Antibody Fv mutants against a Chloroflexota nucleotidyl transferase domain protein

Target, a polymerase nucleotidyl transferase domain-containing protein from Chloroflexota: MPKRIPANIRKLMKELKEGLARIYGDKLKAVYLYGSYARGDYREGSDVDVMVLLKNYRDYWREYHRSSDYISDISLKYDVTVSYILIKEIQWKEEDKPVVRNIRREGLPA

Starting Fv, numbered sequentially along each chain: VH: QVQLVQSGAEVKKPGASVKVSCKAFGYTFTNSFTHWVRQAPGQGLEWVGWIAGNSGVVNYAQKFQGRVTMTRDTSISTAYMELSRLRSDDTAVYYCARLKGTPRDKDIWGQGTMVTVSS VL: DIQMTQSPSSVSASVGDRVTIACRASESYSDSANWYQQRPGKAPQLLIYATSNLQSGVPSRFSGSGSGTDFTLTINSLQPEDFATYYCQQGDMLNYTFGGGTKLEIK

Backbone model:
Amino acid sequence: MPKRIPANIRKLMKELKEGLARIYGDKLKAVYLYGSYARGDYREGSDVDVMVLLKNYRDYWREYHRSSDYISDISLKYDVTVSYILIKEIQWKEEDKPVVRNIRREGLPA
Amino acid sequence: QVQLVQSGAEVKKPGASVKVSCKAFGYTFTNSFTHWVRQAPGQGLEWVGWIAGNSGVVNYAQKFQGRVTMTRDTSISTAYMELSRLRSDDTAVYYCARLKGTPRDKDIWGQGTMVTVSS
Amino acid sequence: DIQMTQSPSSVSASVGDRVTIACRASESYSDSANWYQQRPGKAPQLLIYATSNLQSGVPSRFSGSGSGTDFTLTINSLQPEDFATYYCQQGDMLNYTFGGGTKLEIK
Repeated sequence: MPKRIPANIRKLMKELKEGLARIYGDKLKAVYLYGSYARGDYREGSDVDVMVLLKNYRDYWREYHRSSDYISDISLKYDVTVSYILIKEIQWKEEDKPVVRNIRREGLPA
Repeated sequence: QVQLVQSGAEVKKPGASVKVSCKAFGYTFTNSFTHWVRQAPGQGLEWVGWIAGNSGVVNYAQKFQGRVTMTRDTSISTAYMELSRLRSDDTAVYYCARLKGTPRDKDIWGQGTMVTVSS
Repeated sequence: DIQMTQSPSSVSASVGDRVTIACRASESYSDSANWYQQRPGKAPQLLIYATSNLQSGVPSRFSGSGSGTDFTLTINSLQPEDFATYYCQQGDMLNYTFGGGTKLEIK
């Protein structure tokens, strides 16, 4: 992760990936930082926008809420707001939606 | 009590824009996504898009890309949907909703806002 | 975008009948679907989530099944209050699509 990303955010993203790996196991394929921190136009109080890449899932909200308590805890620990979405590998590879295009363009792997 | 309350009915001419509001009560707006779904008279449900309450990140159905703008004001727990360059086939009831997130949650739907586009 | 095709578009049945409504997705990007009931003049209400799970308060006469691209809603003993339009829905944060609807009429 580039050094232009603040040190606390780099540390957050590393810890986040490790914790999500414990929750999702082999389903976890990658964790991406995107949004203002990835672009470099963040300000104090900016959200930390995260994409969680999973191999697959049957129900989006069930998988989302498997990690919601952990995400809340790590947000509190780092005194930031982590905003996250899940994307499946097939969607990441093949979808042409605005949010997917943005993350492909600007996203940074944790 | 958990509910979504929408702005009142609108009558617009072709080519105009409409902005519908959706105020949340009884839950943490910034921890959820607000969806917009429309229904033309006598027709089925059509998903328009969502906005994240916290970050303001949006995702729109392809059909509406370029004509729809979703925003929110976290200070008053309110989401907005603006549709521009209105046509007569945009006449519909527009719903906002917080869709089910956990097994114990239920969907919360606004009462709907009728938007009529006529010359 | 994913398209959801429902069949039939309408069905007429008697109280006590078993009714089955089918829904097919154009692509197999999700292994689950939801079902909504909409009564005239009301917002839709969730009946079944994640293919086969009954929403709280939904009678056990409703059931759902399916996987991949093919999903079904079954009402095993039709009651007068089941007169409504039913929509299947598939989606995640990237894609939300409703079926065209099935209007259930009681004979």

Every structure and binding effect described here was computed, not measured.

Mutant 1. Heavy-chain p.Gly101Leu, in CDR-H3, far outperformed the starting Fv in silico and became the working design. Glycine had made a backbone hydrogen bond to target His65, whereas leucine lay against target Trp61. That tryptophan also gained a hydrogen bond with the light-chain Gly91 backbone, although light-chain Asp1, Asp92 and Met93 lost contacts with target Lys97, Tyr57 and Trp61, respectively. Covering the indole with an aliphatic side chain probably outweighed those losses.

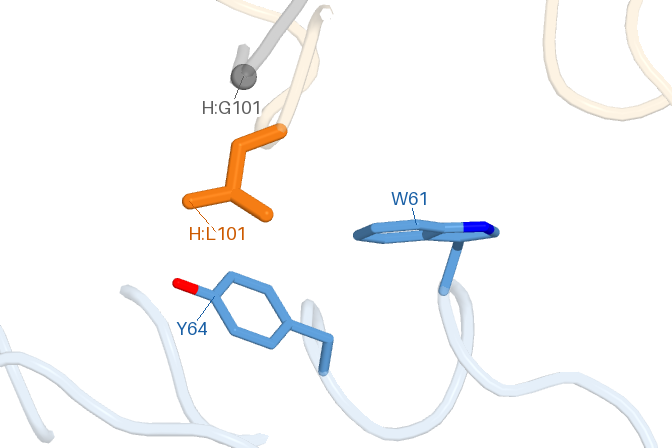
Heavy-chain p.Gly101Leu with the old binder laid onto the new pose, showing the old residue in gray, the new in orange, and target Trp61 and Tyr64 in blue. The close-ups each come from a single predicted structure, whose polar contacts are dashed; the discussion ignores those that don't recur across predictions.

Mutant 2. With heavy-chain p.Trp50Tyr, in CDR-H2, the Fv underperformed the working design in silico by a wide margin. Tryptophan had rested on target Val99, which the smaller tyrosine ring only grazed, and heavy-chain Gln65 came away from target Pro98. Aromatic character alone seemed insufficient for this hydrophobic patch, and tryptophan stayed.

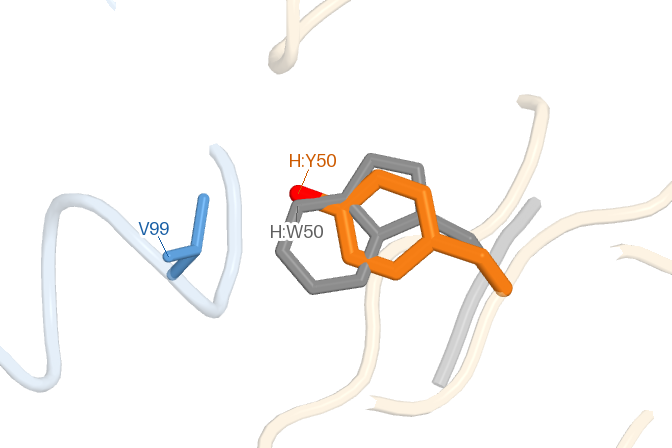
Heavy-chain p.Trp50Tyr beside target Val99.

Mutant 3. Heavy-chain p.Pro103Gln, in CDR-H3, ran about level with the working design in silico and was not kept. Proline had sat against target His65, while glutamine hardly reached it. Neither that contact nor the rigidity of the proline ring appeared to matter much.

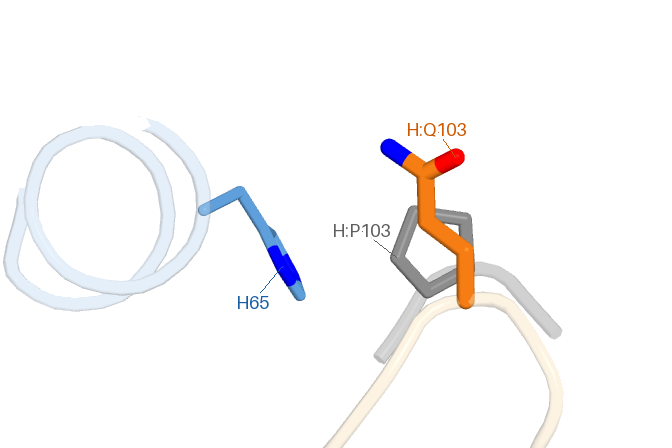
Heavy-chain p.Pro103Gln with target His65.

Mutant 4. The CDR-H2 mutation heavy-chain p.Asn54Ser outperformed the working design in silico and was carried forward. Asparagine had leaned on the target loop at Ser46 and Asp47. Serine stayed against Asp47 and added a hydrogen bond to its backbone, suggesting that a shorter polar side chain fitted more closely beside this loop.

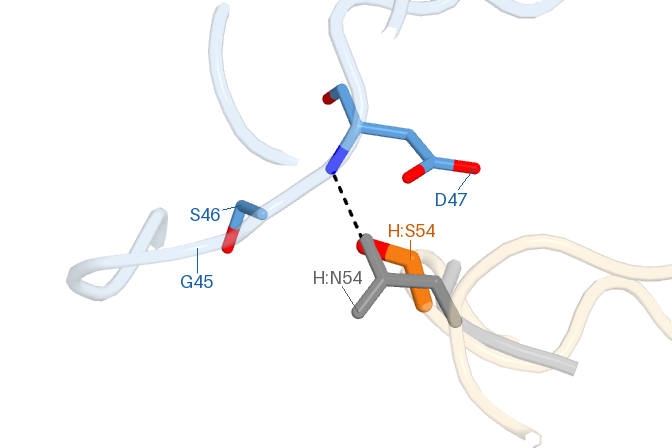
Heavy-chain p.Asn54Ser near target Gly45, Ser46 and Asp47.

Mutant 5. At the same position, heavy-chain p.Ser54Gln markedly underperformed the new working design in silico. Glutamine contacted and hydrogen-bonded to target Ser46, but gave up serine's packing and backbone hydrogen bond at target Asp47. The longer side chain probably carried its polar group past the more useful site. Serine was retained.

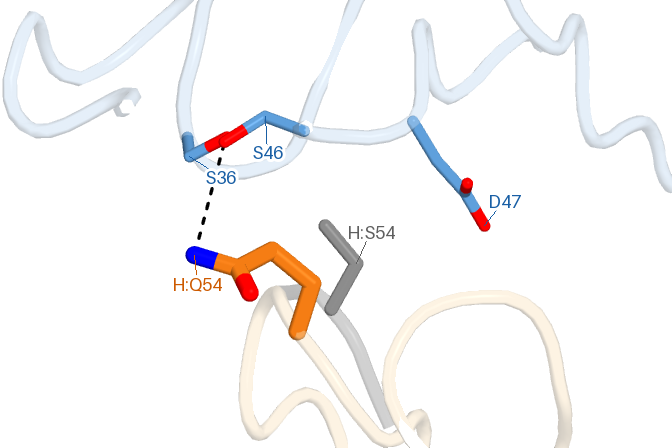
Heavy-chain p.Ser54Gln with target Ser36, Ser46 and Asp47.

Mutant 6. Light-chain p.Met93Val, in CDR-L3, was dropped after greatly underperforming the working design in silico. Valine touched target Tyr60 and Ile85, as methionine had. Elsewhere the heavy chain gained packing against target Tyr64, Ile85 and Pro98, but backbone hydrogen bonds from heavy-chain Ser55 to target Arg39 and from light-chain Gly91 to target Trp61 disappeared. The short, branched side chain may have reached its partners only by shifting how the Fv sat.

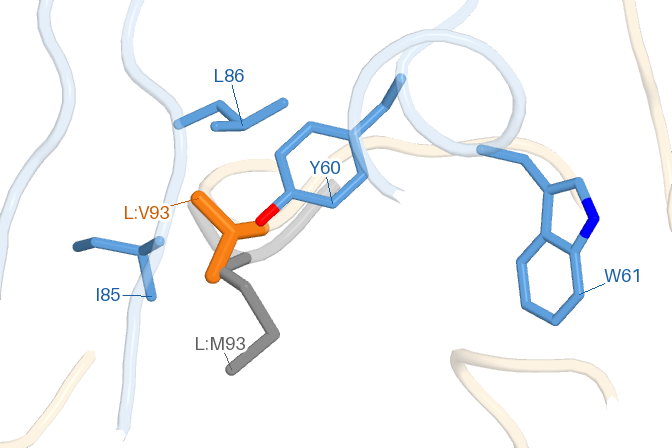
Light-chain p.Met93Val among target Tyr60, Trp61, Ile85 and Leu86.

Mutant 7. In silico, heavy-chain p.Asn59Tyr, in CDR-H2, severely underperformed the working design and was discarded. Asparagine had lain against target Val99. The mutant could not be placed reliably on the target, so its contacts offered no explanation, though a bulky ring may simply have lacked room.

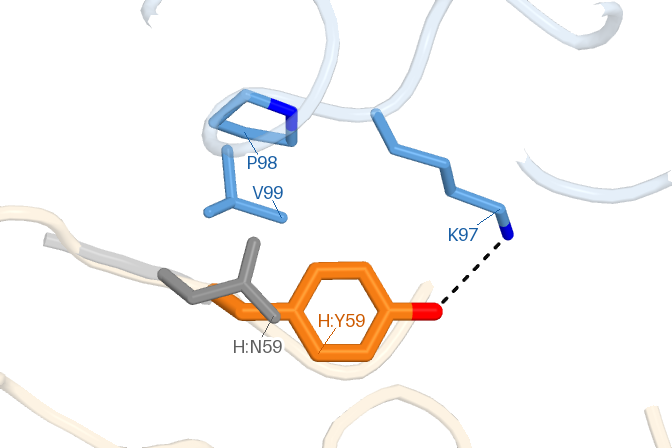
Heavy-chain p.Asn59Tyr near target Lys97, Pro98 and Val99.

Mutant 8. Heavy-chain p.Ser55Glu, also in CDR-H2, sharply underperformed the working design in silico, so serine remained. Its backbone had hydrogen-bonded to target Arg39. Glutamate formed a salt bridge with that arginine and a hydrogen bond to target Ser36, but brought its negative charge close to target Asp49. Heavy-chain Ser54 also lost its bond to target Asp47, and heavy-chain Val57 left target Tyr34. Charge repulsion and a disturbed loop likely cost more than the salt bridge returned.

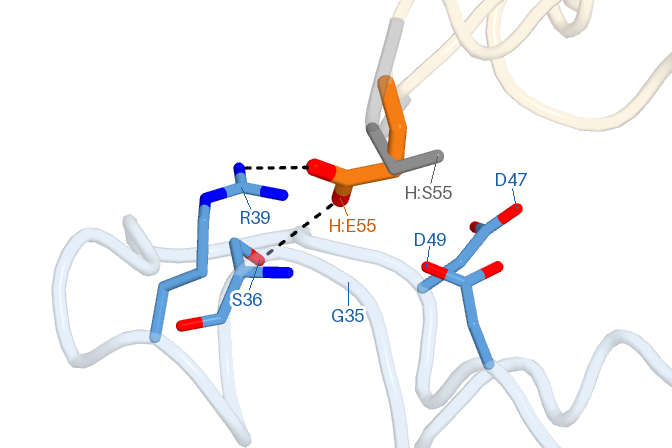
Heavy-chain p.Ser55Glu with target Gly35, Ser36, Arg39, Asp47 and Asp49.

Mutant 9. The Fv carrying light-chain p.Asn95Tyr, in CDR-L3, underperformed the working design in silico and was set aside. Asparagine had hydrogen-bonded to target Lys97. Tyrosine bonded to target Glu95 instead and lay along both residues. Extra surface against this charged loop apparently did not make up for the original polar contact.

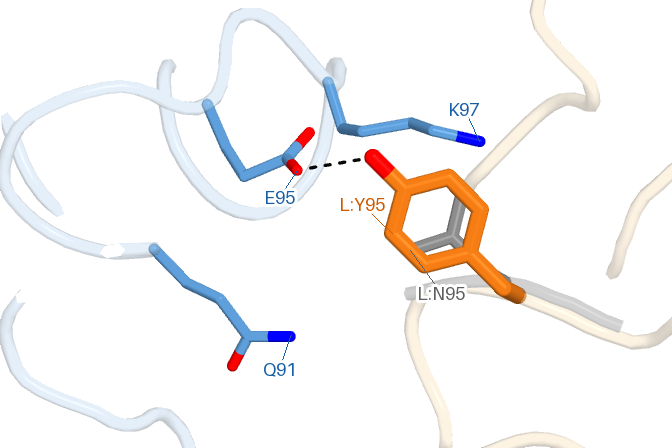
Light-chain p.Asn95Tyr beside target Gln91, Glu95 and Lys97.

Mutant 10. Heavy-chain p.Ser54Met underperformed in silico by a large margin, leaving the working design unchanged. Methionine only brushed target Asp47 and had no hydroxyl to bond with its backbone, and light-chain Gly91 lost its hydrogen bond to target Trp61. With asparagine, glutamine and methionine all behind serine, the position seemed to favor a small polar residue.

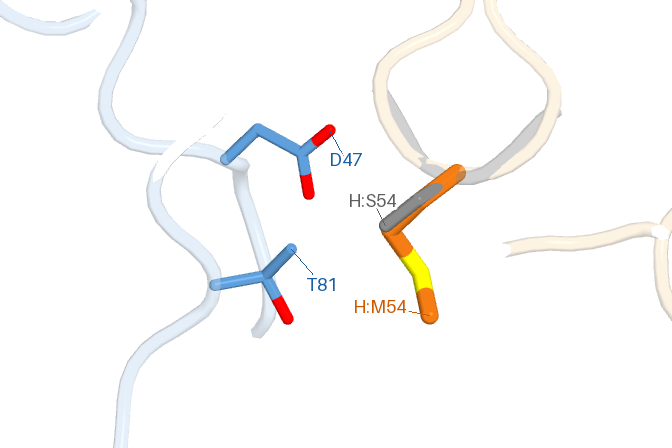
Heavy-chain p.Ser54Met near target Asp47 and Thr81, with the old binder laid onto the new pose.

Mutant 11. Light-chain p.Met93Ala far underperformed the working design in silico and was not adopted. Alanine still met target Tyr60 and Ile85, and the heavy chain picked up contacts with target Trp61, Ile85 and Pro98. As with valine, however, the bond between light-chain Gly91 and target Trp61 was lost. Since alanine is unbranched, the shared problem was probably the missing length and volume of methionine.

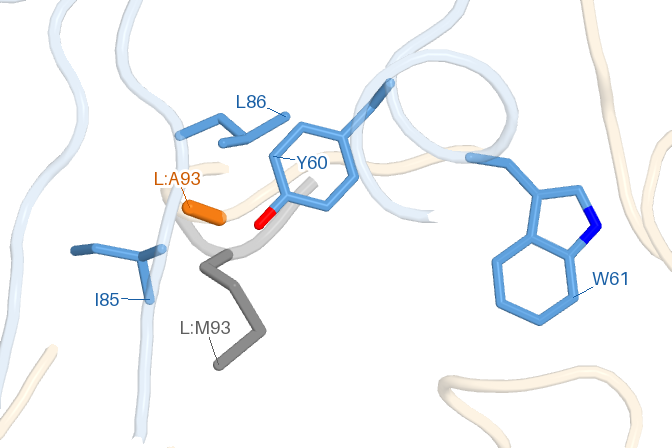
Light-chain p.Met93Ala among target Tyr60, Trp61, Ile85 and Leu86.

Mutant 12. In CDR-L1, light-chain p.Tyr29Asn roughly matched the working design in silico. Both side chains made only glancing contact with target Arg58 and Lys88, which may explain why exchanging a large ring for a small amide mattered so little. Tyrosine stayed.

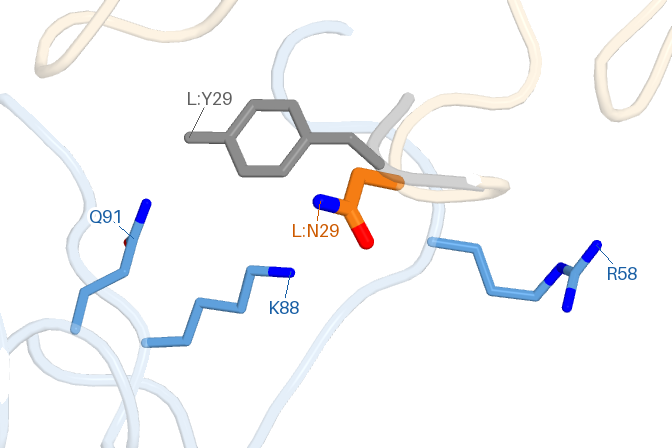
Light-chain p.Tyr29Asn with target Arg58, Lys88 and Gln91.

Mutant 13. Heavy-chain p.Ala52Lys, in CDR-H2, outperformed the working design in silico and was incorporated. Alanine had made no consistent target contact, whereas lysine formed salt bridges with target Asp47 and Asp49. Heavy-chain Phe33 and Val57 gained packing against target Ile85 and Asn102, respectively, while heavy-chain Ser54 lost its hydrogen bond to the Asp47 backbone. Pairing a positive charge with the acidic patch plausibly more than repaid that loss.

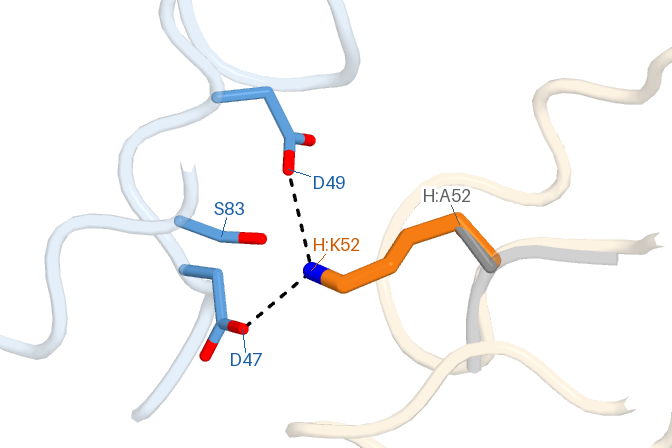
Heavy-chain p.Ala52Lys near target Asp47, Asp49 and Ser83.

Mutant 14. Against the updated working design, light-chain p.Asp92Tyr, in CDR-L3, greatly underperformed in silico and was dropped. Aspartate had rested on target Tyr60 and hydrogen-bonded to target Gln91. No dependable model of the mutant complex emerged, so it was unclear whether added bulk, lost charge or something else was responsible.

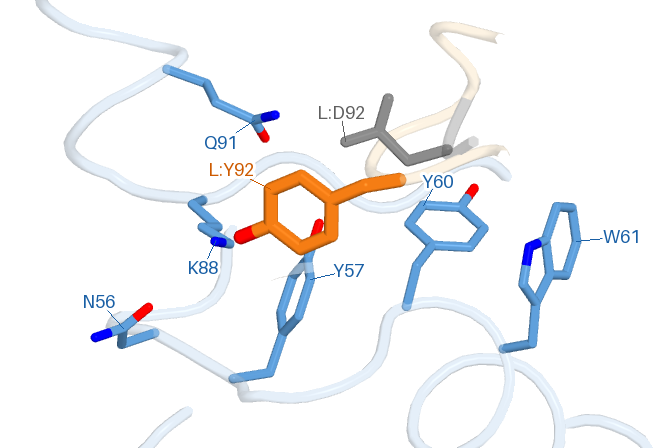
Light-chain p.Asp92Tyr laid onto the earlier design's pose, with target Asn56, Tyr57, Tyr60, Trp61, Lys88 and Gln91.

Mutant 15. Heavy-chain p.Val58Ile, in CDR-H2, performed much like the working design in silico and was not carried forward. Both residues made a main-chain hydrogen bond to the backbone of target Val99, an interaction that needs no particular side chain. Isoleucine also reached target Pro98, without evident benefit.

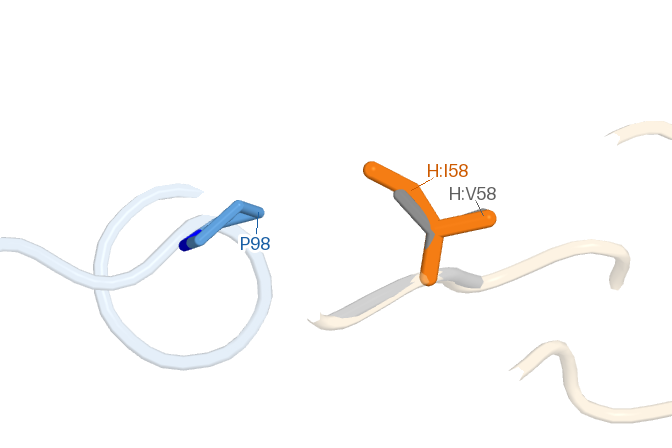
Heavy-chain p.Val58Ile beside target Pro98.

Mutant 16. With heavy-chain p.Trp50Ile, the Fv severely underperformed the working design in silico, and tryptophan again remained. Isoleucine lost the packing against target Val99 and found no lasting partner. The heavy-chain Lys52 salt bridges vanished too, as did the contact of heavy-chain Ser55 with target Gly35. New polar contacts to target Arg58, Ser83 and Lys97 did not compensate. Together with the tyrosine mutant, this suggested that the broad indole both covered Val99 and supported neighboring contacts.

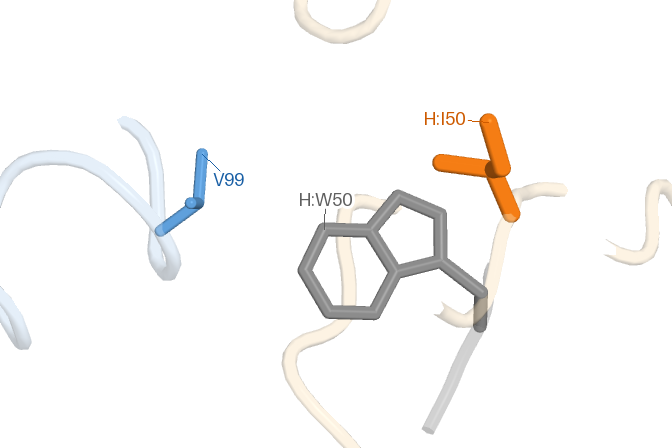
Heavy-chain p.Trp50Ile with target Val99.

Mutant 17. The CDR-H3 mutation heavy-chain p.Leu99Phe came out about even with the working design in silico and was not kept. Neither residue engaged the target consistently. Elsewhere, the heavy-chain Tyr60 backbone gained a hydrogen bond to target Lys97 and heavy-chain Pro103 left target His65, with little apparent net effect.

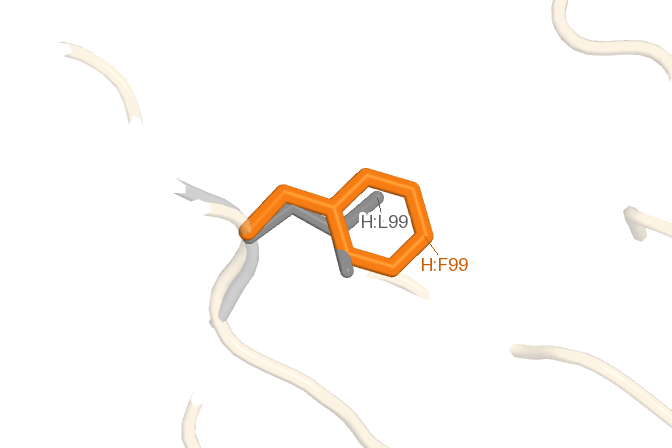
Heavy-chain p.Leu99Phe, with no target residue close enough to be drawn.

Mutant 18. Heavy-chain p.Lys52Leu underperformed the working design in silico by a wide margin, so lysine stayed. Leucine could not form the salt bridges to target Asp47 and Asp49, and merely skimmed target Tyr34, Asp49 and Ser83. Heavy-chain Ser55 lost its contacts with target Gly35 and Arg39, and heavy-chain Asn59 its bond to the target Val99 backbone, despite new contacts elsewhere with target Asp49 and Lys97. Lysine's advantage over both alanine and leucine probably came from charge and reach.

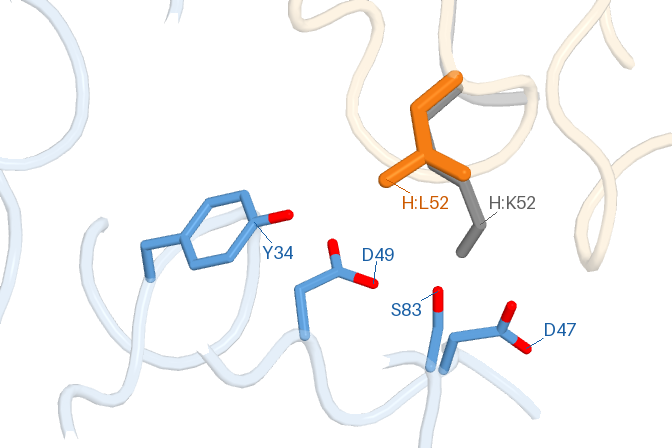
Heavy-chain p.Lys52Leu near target Tyr34, Asp47, Asp49 and Ser83.

The best design overall was mutant 13, carrying heavy-chain p.Ala52Lys + p.Asn54Ser + p.Gly101Leu. It far outperformed the starting Fv in silico, and its interface was predicted with confidence.

Final sequence: VH: QVQLVQSGAEVKKPGASVKVSCKAFGYTFTNSFTHWVRQAPGQGLEWVGWIKGSSGVVNYAQKFQGRVTMTRDTSISTAYMELSRLRSDDTAVYYCARLKLTPRDKDIWGQGTMVTVSS VL: DIQMTQSPSSVSASVGDRVTIACRASESYSDSANWYQQRPGKAPQLLIYATSNLQSGVPSRFSGSGSGTDFTLTINSLQPEDFATYYCQQGDMLNYTFGGGTKLEIK

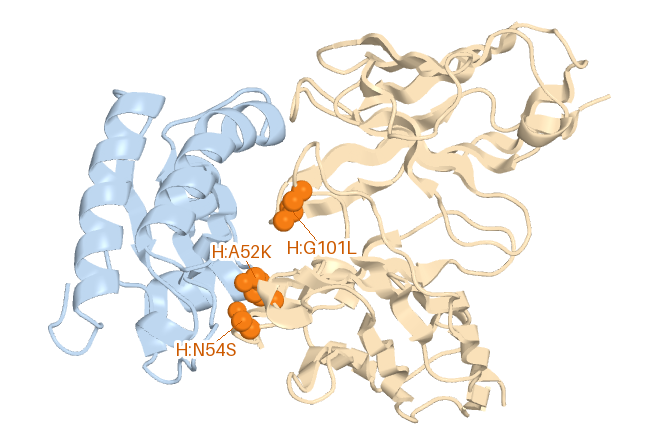
The whole final complex, with the target in pale blue, the binder in pale orange and the side chains that differ from the start as orange spheres.

The predictions favored an interface carried by CDR-H2, CDR-L3 and a hydrophobic contact from CDR-H3. In the heavy chain, they preferred a long, positive side chain at 52 facing target Asp47 and Asp49, with small serines beside it at 54 and 55. They also favored tryptophan at 50 and compact asparagine at 59 against target Val99, and leucine at 101 against target Trp61. In the light chain, they preferred the long, flexible Met93 against target Tyr60 and Ile85, with short polar Asp92 and Asn95 bonding to target Gln91 and Lys97, respectively. Heavy-chain 58, 99 and 103 and light-chain 29 each tolerated the one substitution tried.

The predictions argued against a smaller residue at heavy-chain 50 or light-chain 93, a nonpolar one at heavy-chain 52, a longer one at heavy-chain 54, and glutamate at heavy-chain 55 beside the acidic patch. They likewise disfavored tyrosine in place of the compact polar residues at heavy-chain 59 and light-chain 92 and 95.